An arginine on a loop of the phage tail assembly protein marked one edge of the site, where it met two aspartates and a tyrosine of the starting nanobody. All structures and binding effects here were computed, not measured, and may be mistaken.

Target: MNLNDNNDPGVIDVTPKPSSAPNNAAGEVTLDTPVQRGSQTITKVVVRKPRSGELRGTSLSALMQMDVIALTMVLPRVTVPTLTKPEIEALEPSDLAQLGAEMVNFLLPSADRIPASQST

Starting nanobody: QLQLVESGGGLVQPGGSLRLSCAASGFDFDDHENAWVRQPHGKGLEYIATIYDDGAYVWYSDSVKGRFTISRDNAKNTLYLQMNSLKPEDTAMYYCARLWSETLDELVIYKGQGTQVTVSS

Predicted structure:
């Protein structure tokens, strides 16, 4: 293994802040009903800004309307930690709405359209 | 191809500190969700810290928030976990992991062999 952990002091750590000063770009949501994952519960989820490719399979208009199918498709791709589709589908409606609202906050102003709706 | 190698574990007293490292090969950490997970003996995996998008997005489980700090060094392709104020309940095998959901139906976890952290008085 070409690791330098043992003899390179790696002491030049780029972590500038303790956990009490997180990056402010994230849309953090505290879930009213935590997601259960084995014996662990997940109470807080960050929604990050989607990239265009992460919106595939849905449309901007469906997401802007907070269509449940569209949210279920996109949220697993943009939640930190990653929430699966079954986990999203099991959320209380208020928690789904909070996550959806954070994601919608990242979308473009309504003046721009996707050039054509996807059709199968 | 994808390899994750954890190091830095050991025996430490309560209140102590450790710094875990994870060397990655076969992929870059850029633009991926990379995480530390742990498994106490006889229990399931616990997701403890996640970092995405060059550090712009971080998440910590409630059990470690305020005590642990995740970070990464893309030039060295290395993920770190600084663990402070360690408690006996932090005793576990610690794994560096990449998390994703290809089918959206279940979480896929790539993890290394792990490094043991033992916190005992």
């Amino acid at each position: 293994m070409n690791l330098n952990d043992n003899n390179d002091p790696g002491v030049i750590d780029v972590t500038p802040k303790p956990s009490s000063a997180p990056n402010n770009a994230a849309g953090e949501v505290t879930l009213d009903t935590p997601v259960q994952r084995g014996s662990q519960t997940i109470t807080k989820v960050v929604v990050r800004k989607p990239r265009s490719g992460e919106l595939r399979g849905t449309s901007l208009s469906a997401l802007m309307q907070m269509d449940v199918i569209a949210l279920t498709m996109v949220l697993p791709r943009v939640t930190v930690p990653t929430l699966t589709k079954p986990e999203i589908e099991a959320l209380e409606p208020s928690d789904l709405a909070q996550l959806g609202a954070e994601m919608v906050n990242f979308l473009l102003p309504s003046a721009d359209r996707i050039p054509a709706s996807q059709s199968t | 191809q994808l390899q994750l190698v954890e190091s830095g574990g050991g025996l430490v007293q309560p209140g102590g500190s450790l710094r875990l490292s994870c060397a990655a090969s076969g992929f870059d950490f850029d633009d991926h969700e990379n995480a530390w997970v742990r498994q106490p003996h006889g229990k399931g995996l616990e997701y403890i810290a996640t970092i995405y998008d060059d550090g712009a997005y971080v998440w910590y489980s409630d059990s470690v928030k305020g005590r642990f700090t995740i970070s990464r060094d893309n030039a060295k392709n290395t993920l770190y976990l600084q663990m402070n104020s360690l408690k006996p309940e932090d005793t576990a095998m610690y794994y560096c992991a990449r998390l994703w959901s290809e089918t959206l139906d279940e979480l896929v976890i790539y993890k290394g062999q792990g490094t043991q952290v033992t916190v005992s008085s």

Numbering runs sequentially along each chain, not by an antibody scheme. That arginine was target Arg51. The site also included a strand carrying Lys44 and Val46, a nonpolar patch at Val80 and Pro81, and helical residues Pro76 and Lys85. Every change was made in the binder, on the best design so far, called the parent.

## Positions 52, 56 and 105

Tyr52→Ser + Ala56→Asp + Asp105→Glu was predicted to improve binding. Tyr52 had packed against and hydrogen-bonded to target Arg48 and Arg51, whereas serine only grazed Arg48 and Val80. Position 56 made no steady contact either way, and the longer Glu105 settled against target Lys85. The binder shifted, losing its Asp62 salt bridge to target Lys44. These contacts did not readily explain the gain. All three changes were carried forward.

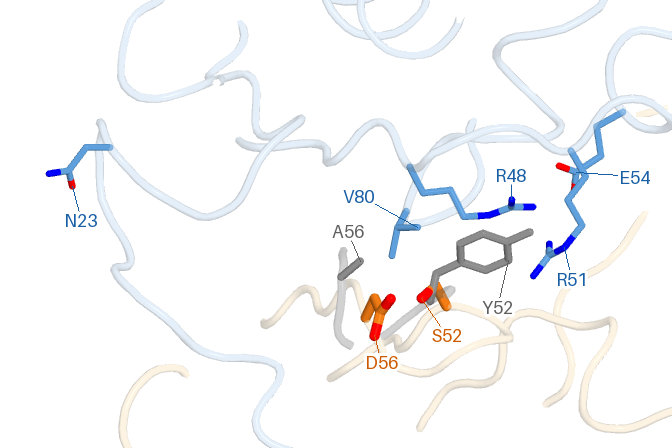
Tyr52→Ser and Ala56→Asp, old side chains gray and new ones orange, with target Arg48, Arg51 and Val80 in blue. The close-ups each come from a single predicted structure, whose polar contacts are dashed; the description keeps to bonds found in a majority of the models.

## Position 57

Against the new parent, Tyr57→Phe lowered predicted affinity. Both rings lay against target Val46 and Arg48, although the pose moved. The hydroxyl may have suited this partly polar surface better than a bare ring.

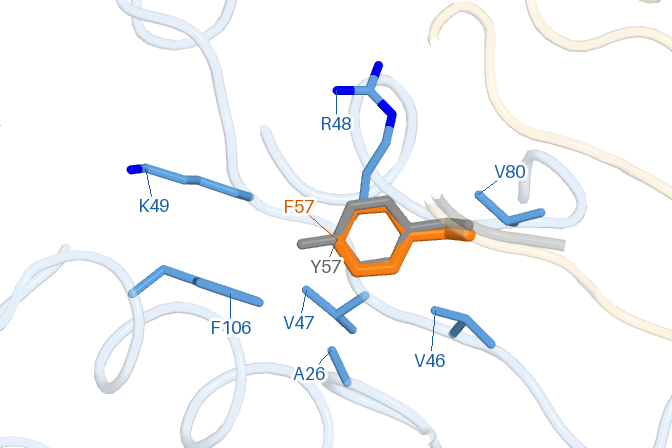
Tyr57→Phe beside target Val46, Arg48 and Lys49.

## Position 33

Glu33→Phe seemed to diminish modelled affinity sharply, leaving no reliable pose. Glutamate had hydrogen-bonded to target Thr82, which a bulky, nonpolar phenyl group could not do.

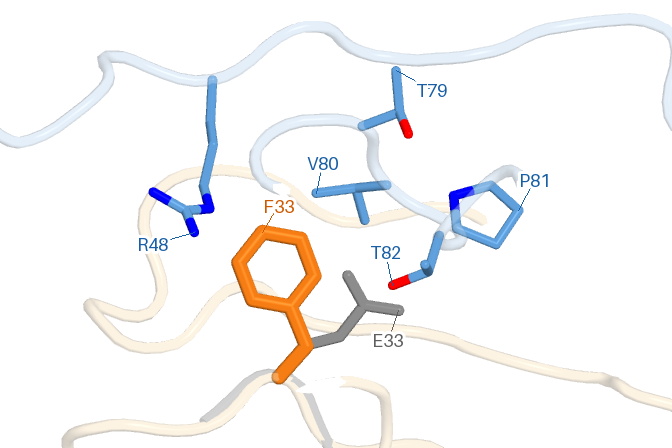
Glu33→Phe overlaid on the parent's pose, near target Pro81 and Thr82.

## Position 104

Leu104→Ile was expected to compromise binding. Isoleucine kept the packing with target Pro76 and Lys85 and the backbone hydrogen bond to Lys85, and even reached Met73. The contacts gave no clear cause, though branching nearer the backbone may have prompted the accompanying shift in pose.

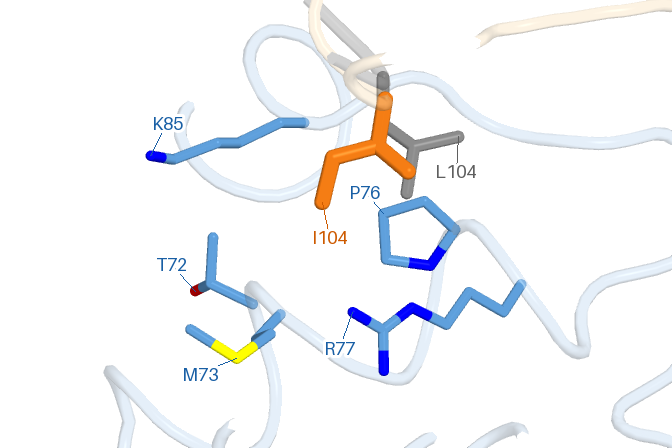
Leu104→Ile among target Met73, Pro76 and Lys85.

## Position 100

Relative to the parent, Trp100→Ala greatly lowered computed affinity. The mutant could not be placed with confidence, yet the tryptophan had made no steady target contact. Its ring perhaps supported the nanobody's own binding loop.

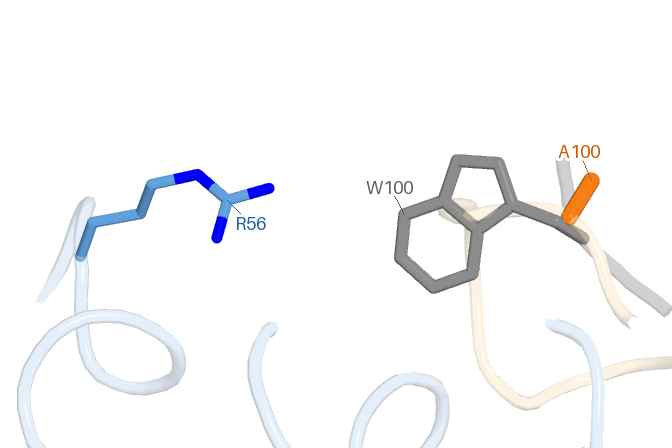
Trp100→Ala overlaid on the parent's pose, with target Arg56.

## Position 106

Glu106→His seemed to leave predicted affinity intact. Either residue merely brushed target Thr84. The pose shifted and binder Asp54 and Asp62 gained salt bridges to target Arg51 and Lys44, respectively, without net benefit, so the parent stayed.

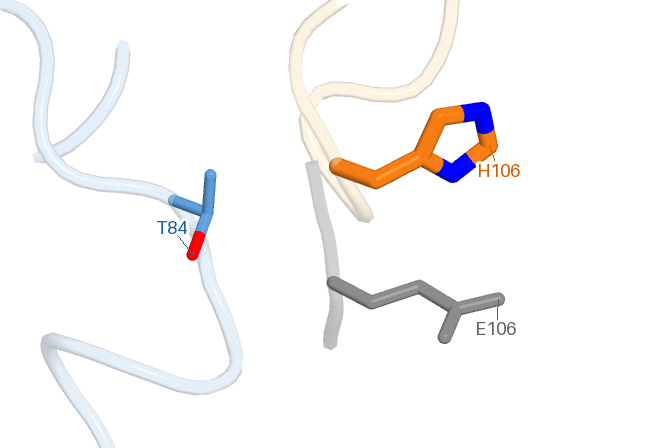
Glu106→His beside target Thr84.

## Positions 57, 101 and 104

With Tyr57→Thr + Ser101→Ile + Leu104→Asp, binding was predicted to be essentially untouched. Thr57 retained target Val46 and Arg48 and added Val80. Ile101 reached target Pro76, Thr82 and Thr84, where serine had no lasting contact. Asp104 kept the backbone bond to target Lys85 but lost leucine's packing. Gains and losses may have cancelled, and the changes were not kept.

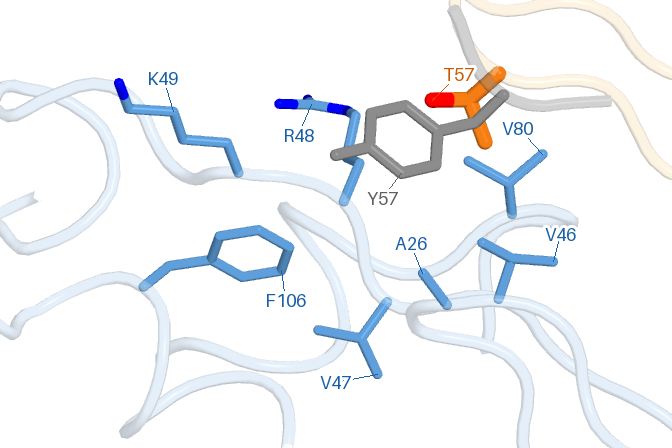
Tyr57→Thr with target Val46, Arg48 and Val80.

## Positions 58, 104 and 105

Compared with the parent, Val58→Phe + Leu104→His + Glu105→Gly cut predicted affinity severely, and no credible pose emerged. Val58 had only skimmed target Val46, while Leu104 had rested on target Pro76 and Lys85, and Glu105 on Lys85. Disruption of that loop was plausible, but no single change could be blamed.

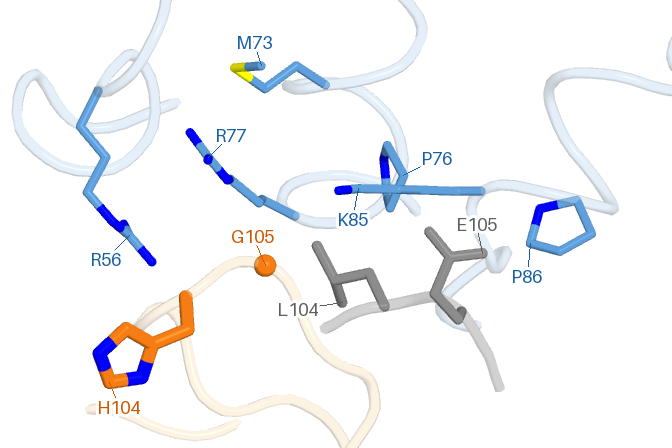
Leu104→His and Glu105→Gly overlaid on the parent's pose, near target Pro76, Lys85 and Pro86.

## Position 50

Thr50→Val appeared to enhance modelled affinity. Both residues sat against target Val80 and Pro81, though the pose adjusted. Replacing a hydroxyl with a methyl at nearly constant size probably suited this nonpolar patch. This mutant became the parent.

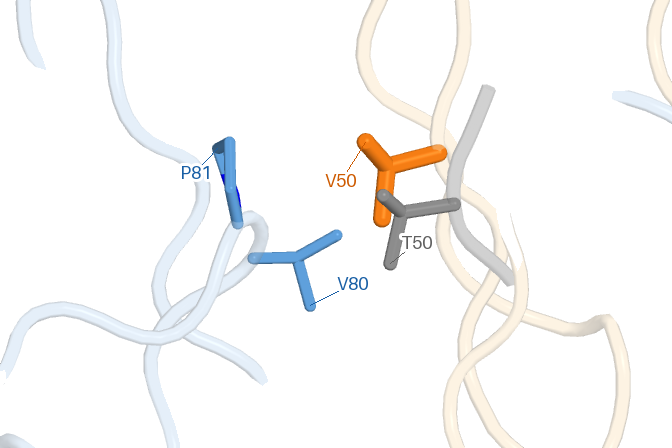
Thr50→Val against target Val80 and Pro81.

## Position 53

Asp53→Pro was expected to leave binding much as it was. Proline gave up the salt bridge to target Arg51 and made no steady contact instead, suggesting that this charge pair added little overall. The parent kept its aspartate.

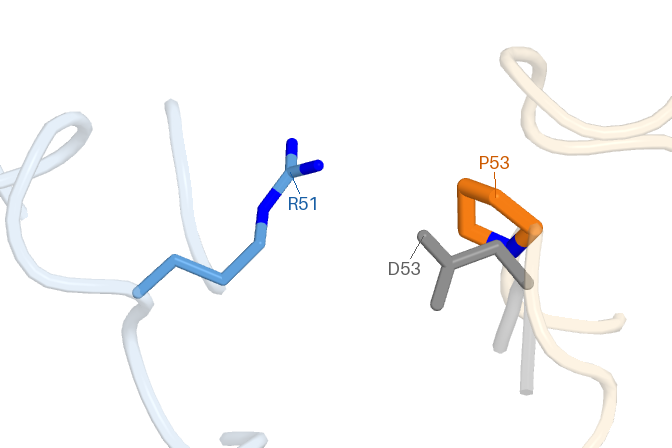
Asp53→Pro beside target Arg51.

## Position 59

With the parent as baseline, Trp59→Tyr lowered computed affinity drastically. Tryptophan had spanned target Ile42, Val80 and Pro81 while hydrogen-bonding to the Lys44 backbone, but tyrosine gave no dependable pose. Its single ring and differently placed donor probably could not do both jobs.

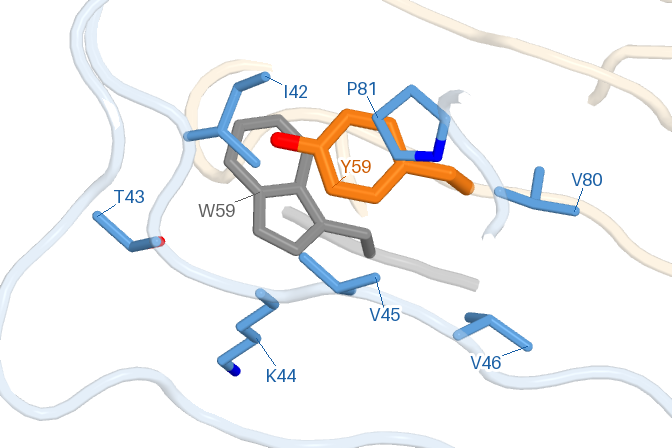
Trp59→Tyr with target Ile42, Lys44, Val80 and Pro81.

## Position 105

Glu105→Asp seemed to preserve predicted affinity. The shorter side chain traded packing against target Lys85 for glancing contacts with Thr84, Lys85 and Pro86, while in the shifted pose binder Thr103 gained a backbone hydrogen bond to Lys85. This reversion was not kept, but it hinted that the first mutant owed more to position 52 or 56.

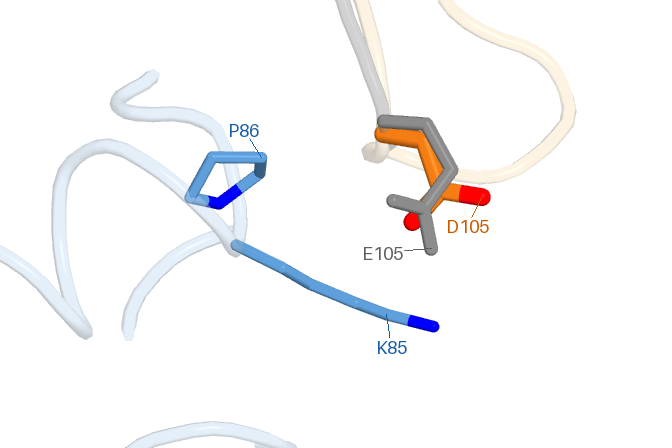
Glu105→Asp beside target Lys85 and Pro86.

## Position 57 again

Tyr57→Ala was predicted to strengthen binding. Alanine still touched target Arg48 but lost tyrosine's contact with Val46 and the hydrogen bond it made, in this parent, to the Lys49 backbone. Binder Trp59 now reached target Val46, so removing one ring may have let the other seat better. The change was carried forward.

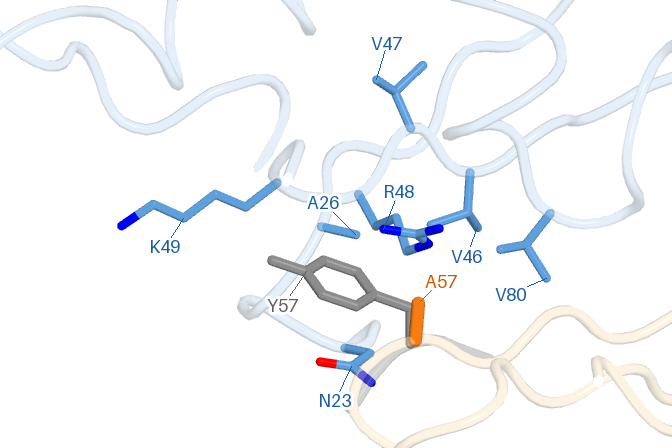
Tyr57→Ala near target Val46, Arg48 and Lys49.

## Positions 57, 101 and 104 again

Against this parent, Ala57→Thr + Ser101→Ile + Leu104→Asp reduced modelled affinity. The three residues made the same contacts as before, with Asp104 again forfeiting packing against target Pro76 and Lys85. This time binder Trp59 also lost target Val46, which may explain why a previously neutral set now carried a cost.

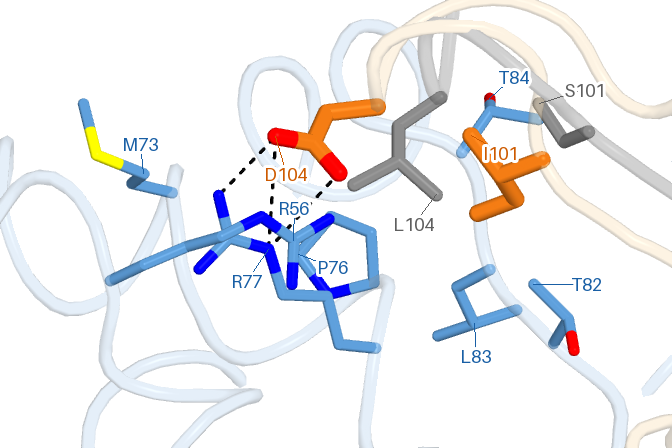
Leu104→Asp and Ser101→Ile with target Pro76, Thr82 and Thr84.

## Leucine at position 57

Ala57→Leu seemed to diminish computed affinity greatly. Alanine had fitted against target Arg48, whereas leucine yielded no trustworthy pose. Since tyrosine had been accommodated earlier, the trouble was perhaps leucine's branched shape more than its size.

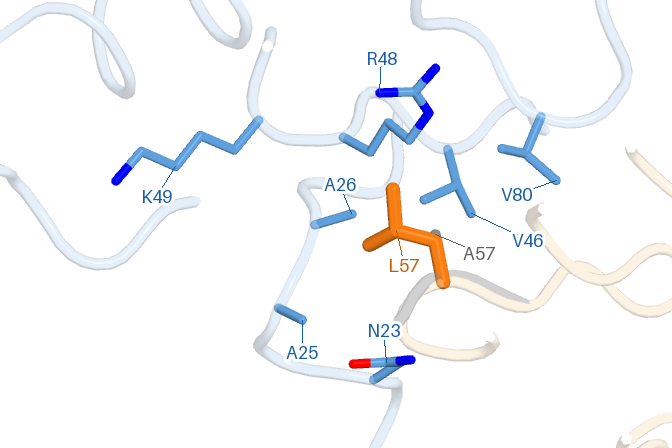
Ala57→Leu overlaid on the parent's pose, near target Val46 and Arg48.

## Position 52

Ser52→Gly was expected to compromise binding badly. Glycine lost serine's light touch on target Arg48 and kept that on Val80. As the pose moved, binder Asp54 lost its salt bridge to target Arg51, and binder Asp53 paired with target Arg48 but approached the like charge of target Glu54. Glycine may have loosened the loop that positioned these acids.

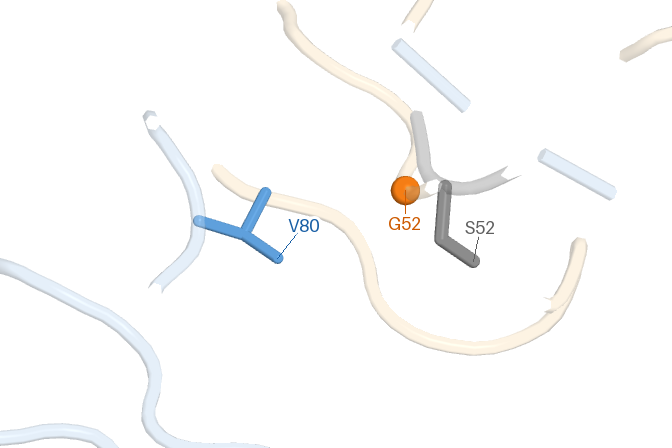
Ser52→Gly near target Val80, with the parent overlaid on the new pose.

## Position 50 again

Relative to the parent, Val50→Phe lowered predicted affinity steeply. The ring kept target Pro81 but lost Val80, and the binder shifted, its Leu107 gaining target Thr84 while its Asp62 lost a hydrogen bond to target Thr43. Phenylalanine was probably too large for this patch.

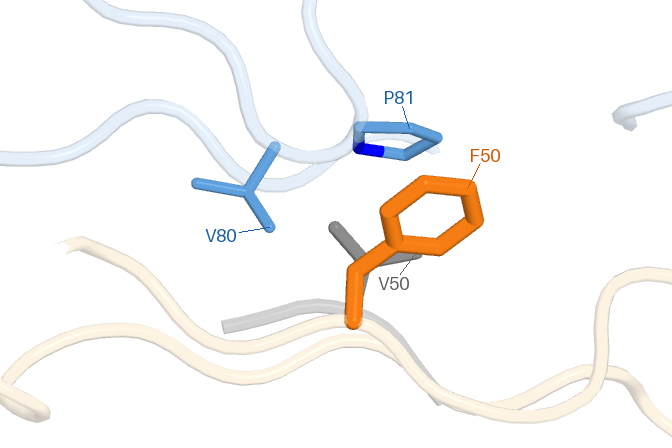
Val50→Phe against target Val80 and Pro81.

## The best design

The best design carried Thr50→Val + Tyr52→Ser + Ala56→Asp + Tyr57→Ala + Asp105→Glu. It was predicted to bind far better than the start, with moderate confidence in the interface.

Final nanobody: QLQLVESGGGLVQPGGSLRLSCAASGFDFDDHENAWVRQPHGKGLEYIAVISDDGDAVWYSDSVKGRFTISRDNAKNTLYLQMNSLKPEDTAMYYCARLWSETLEELVIYKGQGTQVTVSS

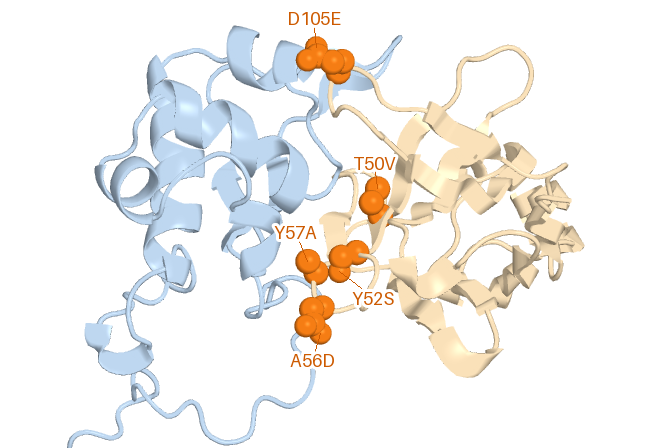
The final complex, target pale blue and binder pale orange, with side chains that differ from the start as orange spheres.

The predictions favored a closely fitted nonpolar centre, with binder Val50 and Trp59 over target Val80 and Pro81 and a small alanine at 57. Around it, they favored binder Glu33 hydrogen-bonding to target Thr82, and binder Leu104 against target Pro76 and Lys85. Binder Ser52 and Trp100 were worth keeping despite little direct contact. Acidic side chains faced target Arg51 and Lys44, although binder positions 53, 105 and 106 each tolerated a substitution.

The predictions argued against phenylalanine at binder positions 33, 50 or 57, leucine at 57, glycine at 52, tyrosine at 59 and isoleucine at 104. On this target, side-chain shape appeared to matter more than added contacts.